Researcher: The target is Gp12 from Pseudomonadota, possibly just one domain of it: MMKYRYTGPASGVTLADGTEVLLWPDSIVELPEAHDYVKTLVALKHLHAEPDVTAVATSRRKAVATEDKTEVNSGS

The starting design is an 85-residue minibinder: SNELAAKRAALLAYAQKVIAKLMKYLGEKEAKKYAKELEVLVKFAKVILAEVEADPDLSEPEKIVAKNGLDTAIRKAKRLVKEAQ

Folding the sequences together gives this model.
Amino acid sequence: MMKYRYTGPASGVTLADGTEVLLWPDSIVELPEAHDYVKTLVALKHLHAEPDVTAVATSRRKAVATEDKTEVNSGS
Amino acid sequence: SNELAAKRAALLAYAQKVIAKLMKYLGEKEAKKYAKELEVLVKFAKVILAEVEADPDLSEPEKIVAKNGLDTAIRKAKRLVKEAQ
Repeated sequence: MMKYRYTGPASGVTLADGTEVLLWPDSIVELPEAHDYVKTLVALKHLHAEPDVTAVATSRRKAVATEDKTEVNSGS
Repeated sequence: SNELAAKRAALLAYAQKVIAKLMKYLGEKEAKKYAKELEVLVKFAKVILAEVEADPDLSEPEKIVAKNGLDTAIRKAKRLVKEAQ
């Protein structure tokens, strides 16, 4: 599974396990990179890969941890 | 022709409206209460899907996106309608 931004017209992906993933314009979704329709949507520039979820989470945690250290979690 | 271009534009617009409406009902917290509406929309969506697949003037990107939207939404809606019965 990889995180994508969907920018095309409303559509949907039926995964190999039968899961139906609905694609709203300007939405964020997680989809398997190997799926043929996902590859097609990337080629059509309707899907834009976000950074790796693990790598993004690590980077955001480093940036968020810096902000969290300077921000009060309780809102005080 | 203008008539052909208008028919193609109307087909795509209709497909998008049907996909969006199906998706809206399917996203509801208690989507099963819309089973009758979904059943009607599935019938329309199947007709539109066949027209999209058969249309010689739609580009492949237009066909692929509409076809997958209709097919996925129809599958999800049919499952929900069956579960509501």

Where do they meet?

Modeller: The target offers a strand surface including Ser11 to Thr14 and Glu20 to Leu22, loop residues Pro9, Ala10 and Trp24, and helical Tyr37, Leu41 and Leu44. The binder faces this site with its first and third helices. All structures and effects of edits here are inferred by computation, not measured.

Researcher: The first round is G69L+T72D+K76V. Is it predicted to bind better or worse than the start?

Modeller: Far worse, with no reliable placement on the target. In the binder's third helix, Gly69 makes a backbone hydrogen bond to target Ser11, Thr72 hydrogen-bonds to target Gly12 and Thr14, and Lys76 lies against target Glu20 and Leu22. Leucine may crowd the strand, while aspartate may repel that glutamate.

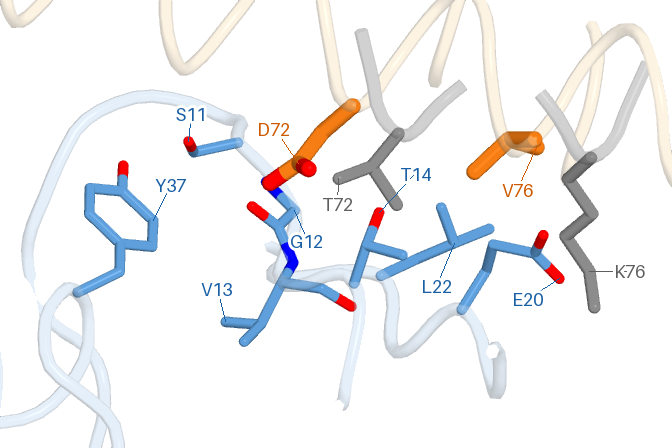
T72D and K76V overlaid on the earlier pose near target Gly12, Thr14 and Glu20, with old side chains gray, new ones orange and target residues blue. Throughout, dashed lines are the polar contacts of just the one model drawn; a bond that most other predictions lack is treated as absent in the text.

Researcher: Is L26A+V65I+K76A a predicted gain, loss or neutral change?

Modeller: A loss. Binder Ile65 keeps valine's contacts with target Pro9 and Ser11, but shortening loop residue Leu26 and helical Lys76 removes both their contacts with target Leu22. Uncovering that hydrophobic side chain may outweigh new contacts with target Trp24 and Val13.

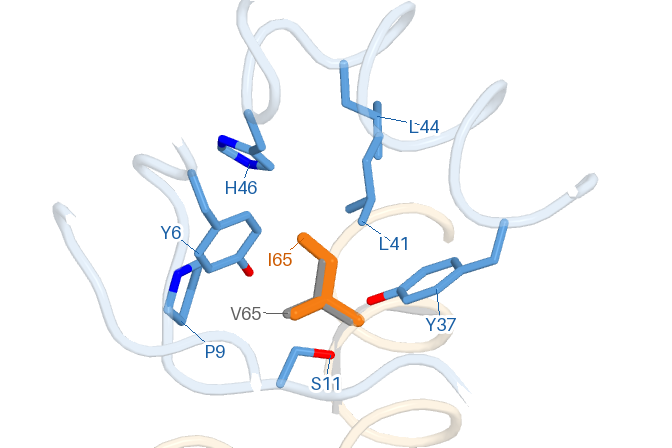
V65I near target Pro9, Ser11 and Leu41, with the old binder overlaid on the new pose.

Researcher: What net effect is expected from K24I+R75F+K76E?

Modeller: A large net loss in predicted binding, and no dependable pose. Binder Lys24, in the first helix, only grazes target Trp24, but Arg75 and Lys76 both rest against target Glu20. Replacing those positive charges with an aromatic ring and an acid probably suits that carboxylate poorly.

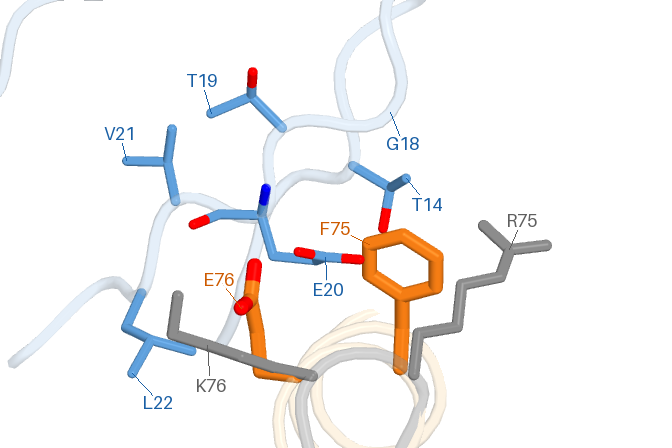
R75F and K76E overlaid on the earlier pose near target Thr14, Glu20 and Leu22.

Researcher: How would modelled binding shift with A20V+P61R?

Modeller: It would likely weaken sharply, leaving the binder's position uncertain. Binder Ala20 just brushes target Trp24, while Pro61, early in the third helix, sits against target Leu44. A long, charged arginine may be a poor substitute for that compact nonpolar ring, though valine's bulk could also matter.

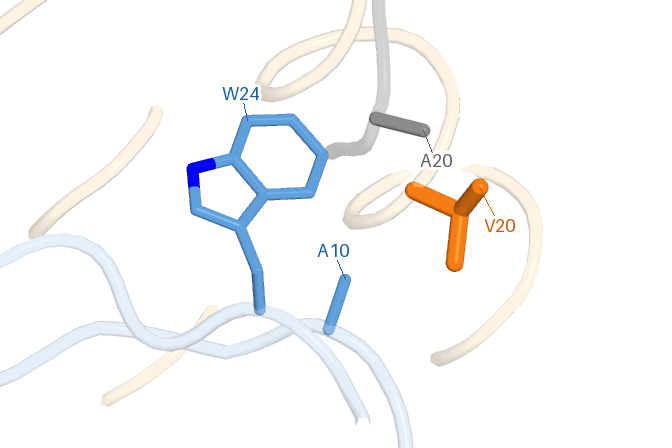
A20V beside target Ala10 and Trp24.

Researcher: Would the binder be expected to bind better or worse after K63R+R79K?

Modeller: Better, making this the best design so far. Binder position 63 has no lasting target contact either way. Further along the third helix, Lys79 keeps arginine's salt bridge to target Glu20, packs against it and adds a hydrogen bond to the target's Gly18 backbone. That fit may help, but the edits aren't separated.

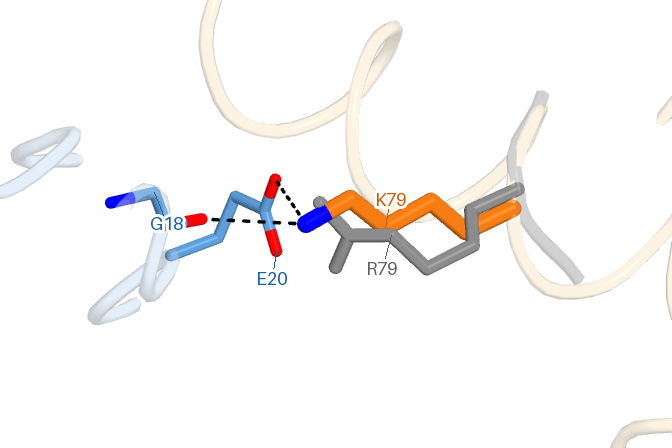
R79K beside target Gly18 and Glu20.

Researcher: Suppose I19K+V65I+R75Q is added to that design. What is the prediction?

Modeller: Binding would probably weaken greatly, and no convincing pose emerges. Binder Ile19, in the first helix, covers target Ala10, where lysine would bring charge to a nonpolar contact. Glutamine removes binder Arg75's charge beside target Glu20. Both seem likelier culprits than Ile65, which preserved valine's contacts earlier.

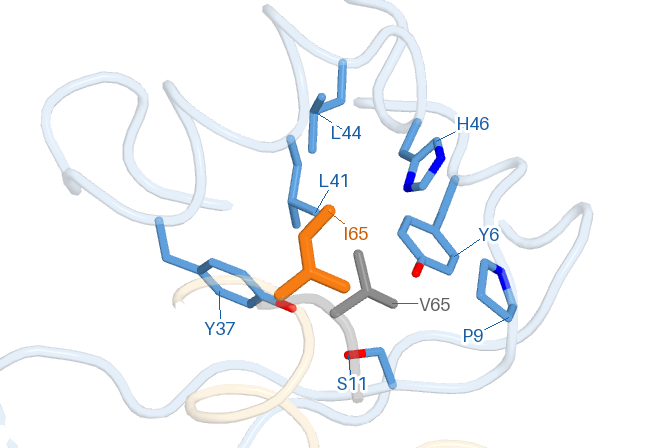
V65I near target Pro9, Ser11 and Leu41.

Researcher: Is M23K+R75L predicted to bind better or worse than the best design so far?

Modeller: Worse. Binder Met23, in the first helix, spans target Ala10, Leu22, Leu23 and Trp24, whereas lysine reaches only Leu22 and Trp24. Binder Leu75 still touches target Glu20, but loses Thr14 and offers no complementary charge. Thinner packing and poorer charge matching could both contribute.

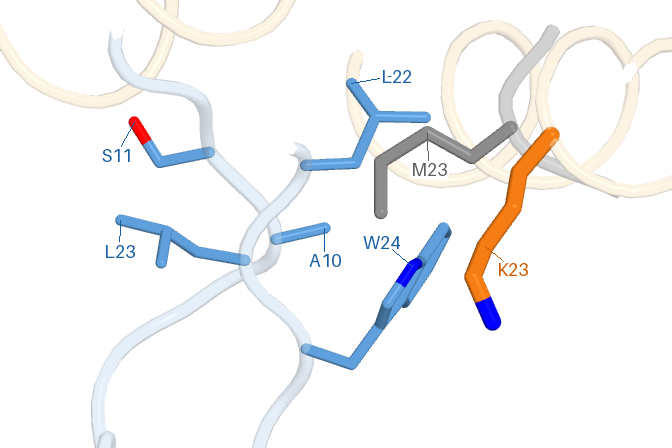
M23K among target Ala10, Leu22, Leu23 and Trp24.

Researcher: Would you label A20D+M23Q+K24L a predicted gain, loss or neutral?

Modeller: A large loss. Binder Asp20 still only skims target Trp24, and Leu24 makes no stable contact. Like lysine, Gln23 gives up target Ala10 and Leu23. Binder Gly69 and Thr72 also lose their hydrogen bonds to target Ser11 and Gly12, suggesting that first-helix edits can unsettle the third helix.

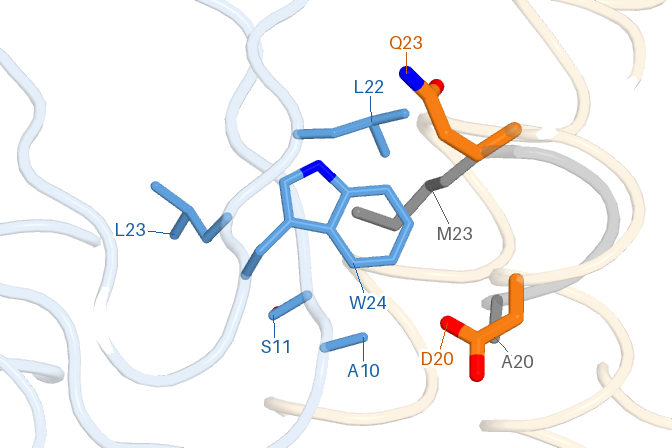
M23Q and A20D near target Ala10, Leu22 and Trp24.

Researcher: What is the computed net effect of M23K+I64P?

Modeller: A large net loss. Binder Lys23 again covers less than methionine. Binder Ile64 packs against target Tyr37 and Thr40, whereas proline merely brushes Tyr37 and Ser11. Proline lacks a backbone NH and may distort the third helix, consistent with the lost hydrogen bonds to target Ser11 and Gly12.

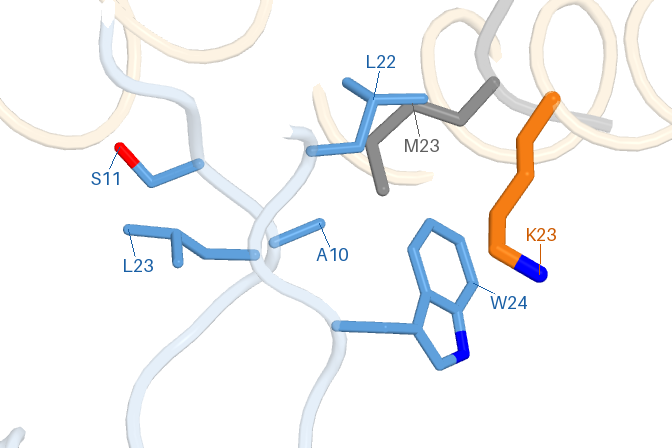
M23K near target Ala10, Leu22 and Trp24.

Researcher: How is binding expected to shift with E28S+V65I+K79L?

Modeller: It would probably strengthen, and this becomes the best design so far. Binder Ile65 keeps target Pro9 and Ser11 and now reaches Leu41. Binder loop position 28 remains out of contact, and Leu79 abandons lysine's interactions, salt bridge included. The first helix changes partners: binder Arg8 hydrogen-bonds to the target's Ala10 backbone, and Leu12 and Gln16 meet target Trp24, while Gln16, Ile19 and Met23 lose contacts with target Ala10. The new packing may help, but Ile65 also appeared in two losing variants and can't take sole credit.

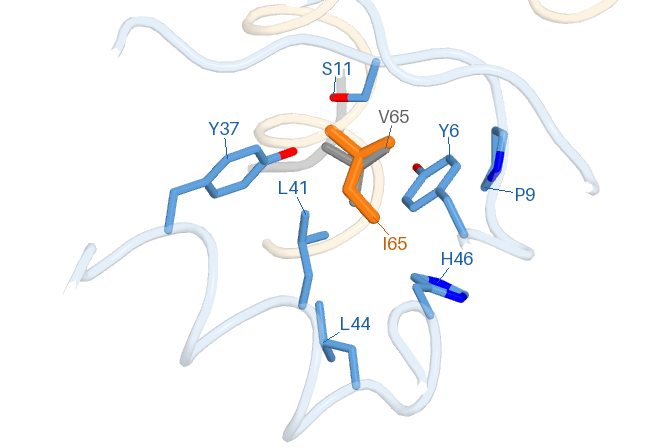
V65I among target Pro9, Tyr37, Leu41 and Leu44.

Researcher: From there, is binding predicted to be better or worse after V42I+K46E+L79R?

Modeller: Worse, apparently. Binder positions 42 and 46, in the second helix, make no regular target contact before or after. Binder Arg79 restores the salt bridge to target Glu20, but the first helix returns to its earlier Ala10 contacts and loses the new ones with target Trp24. That arrangement may matter more than the salt bridge, though the contacts don't explain why it switches.

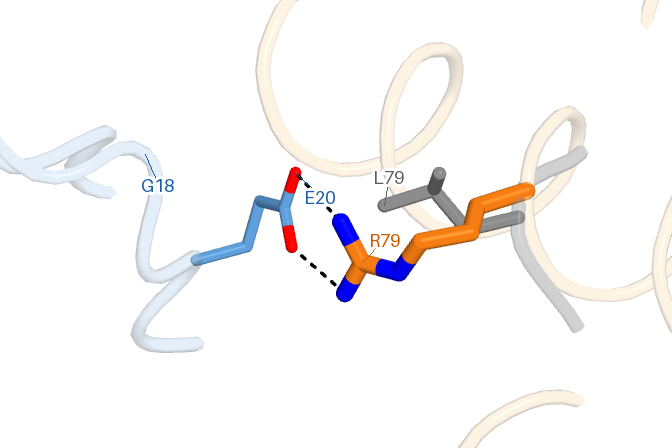
L79R beside target Gly18 and Glu20.

Researcher: Suppose R8F+I64L is introduced. What happens to modelled binding?

Modeller: It would probably weaken considerably. Binder Phe8 touches target Ala10, but its ring cannot replace arginine's hydrogen bond. Binder Leu64 meets target Tyr37 more fully than isoleucine now does, yet neighbouring Ile65 loses target Leu41. The added packing seems not to repay those losses.

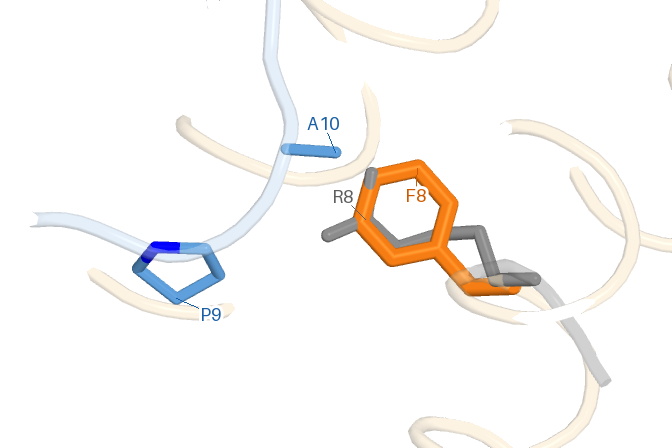
R8F beside target Pro9 and Ala10.

Researcher: Should A13T+A73L+R75Q bind better or worse in the prediction?

Modeller: Far worse. Binder position 13 loses its faint touch on target Trp24, while Leu73, in the third helix, gains packing against target Leu22. Binder Arg75 has by now a hydrogen bond to target Thr14 and a salt bridge to Glu20. Neutral glutamine keeps only the Glu20 packing, a plausible source of the drop.

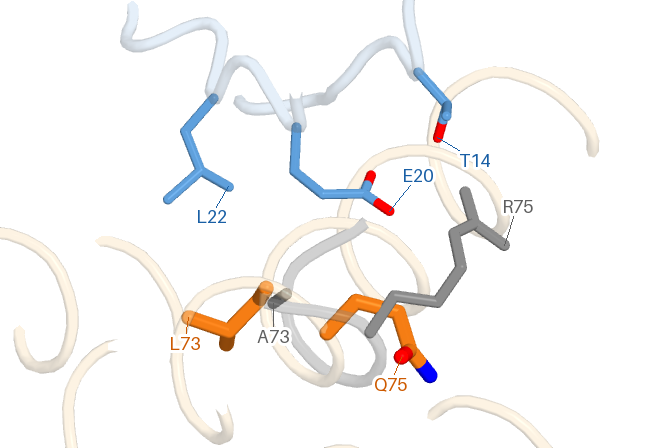
R75Q and A73L near target Thr14, Glu20 and Leu22.

Researcher: Is P61G+I65F+K76E an expected gain, loss or neutral?

Modeller: A large loss, without a trustworthy pose. Glycine removes the binder ring that meets target Leu44, and phenylalanine may be too big between target Pro9 and Leu41. Binder Lys76, which hydrogen-bonds to the target's Glu20 backbone, becomes an acid beside an acid. Any of these could be responsible.

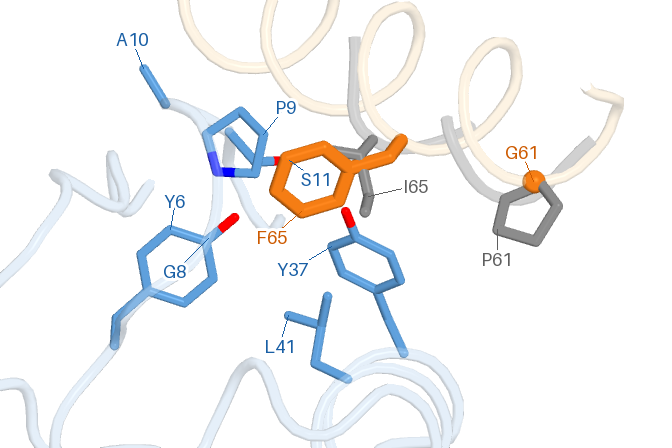
I65F and P61G overlaid on the earlier pose near target Pro9, Tyr37 and Leu41.

Researcher: What net effect is predicted for L12F+G69T?

Modeller: A large net loss. Binder Phe12 loses leucine's contacts with target Ala10 and Trp24. Binder Thr69 packs against target Ser11 and hydrogen-bonds to it, but the pose moves, costing the Arg8 hydrogen bond and Ile65's contact with target Pro9. Glycine only skims the target here, perhaps because there is little room for a side chain.

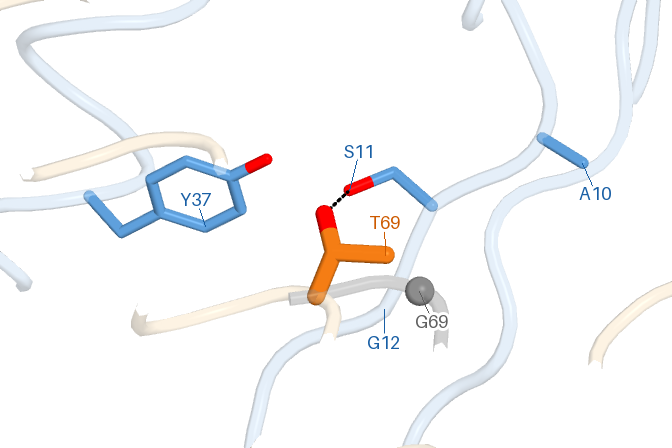
G69T near target Ala10, Ser11 and Gly12.

Researcher: How would computed binding shift with R8E+A13H+K76E?

Modeller: It would likely weaken greatly. Binder His13 gains packing against target Trp24, but Glu8 and Glu76 lose the hydrogen bonds to the target's Ala10 and Glu20 backbones. Carboxylates cannot donate such bonds as arginine and lysine do, and Glu76 probably also repels target Glu20.

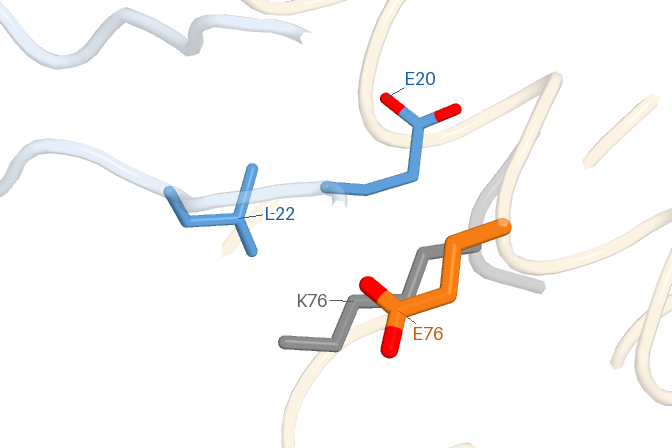
K76E beside target Glu20 and Leu22.

Researcher: Which design comes out best overall?

Modeller: The one carrying E28S+K63R+V65I+R79L relative to the start, with better predicted binding and a confidently modelled interface: SNELAAKRAALLAYAQKVIAKLMKYLGSKEAKKYAKELEVLVKFAKVILAEVEADPDLSEPERIIAKNGLDTAIRKAKLLVKEAQ

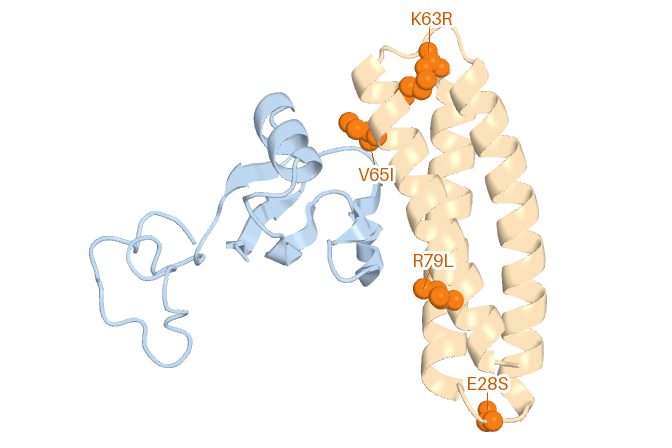
The final complex, with the target pale blue, the binder pale orange and side chains differing from the start as orange spheres.

Researcher: What does this target want from a binder?

Modeller: Every round combined edits, so individual preferences are inferences. The predictions favor a third helix with compact or aliphatic side chains on the hydrophobic patch: binder Pro61 against target Leu44, and Ile65 against target Pro9 and Leu41, with Asn68 alongside at target Tyr37. Along the strands, they favor binder Gly69 for close approach, Thr72 to hydrogen-bond to the target backbone, and positive Arg75 and Lys76 beside target Glu20. A further salt bridge from binder position 79 appears dispensable.

On the binder's first helix, they favor the hydrogen-bond donor Arg8 at the target's Ala10 backbone, with Leu12 and Gln16 against target Trp24. They argue against acids near target Glu20, removing the charge at binder position 75, side chains at 69, proline at 64, aromatic rings at 8, 12 or 65, and polar replacements where the binder covers nonpolar surface.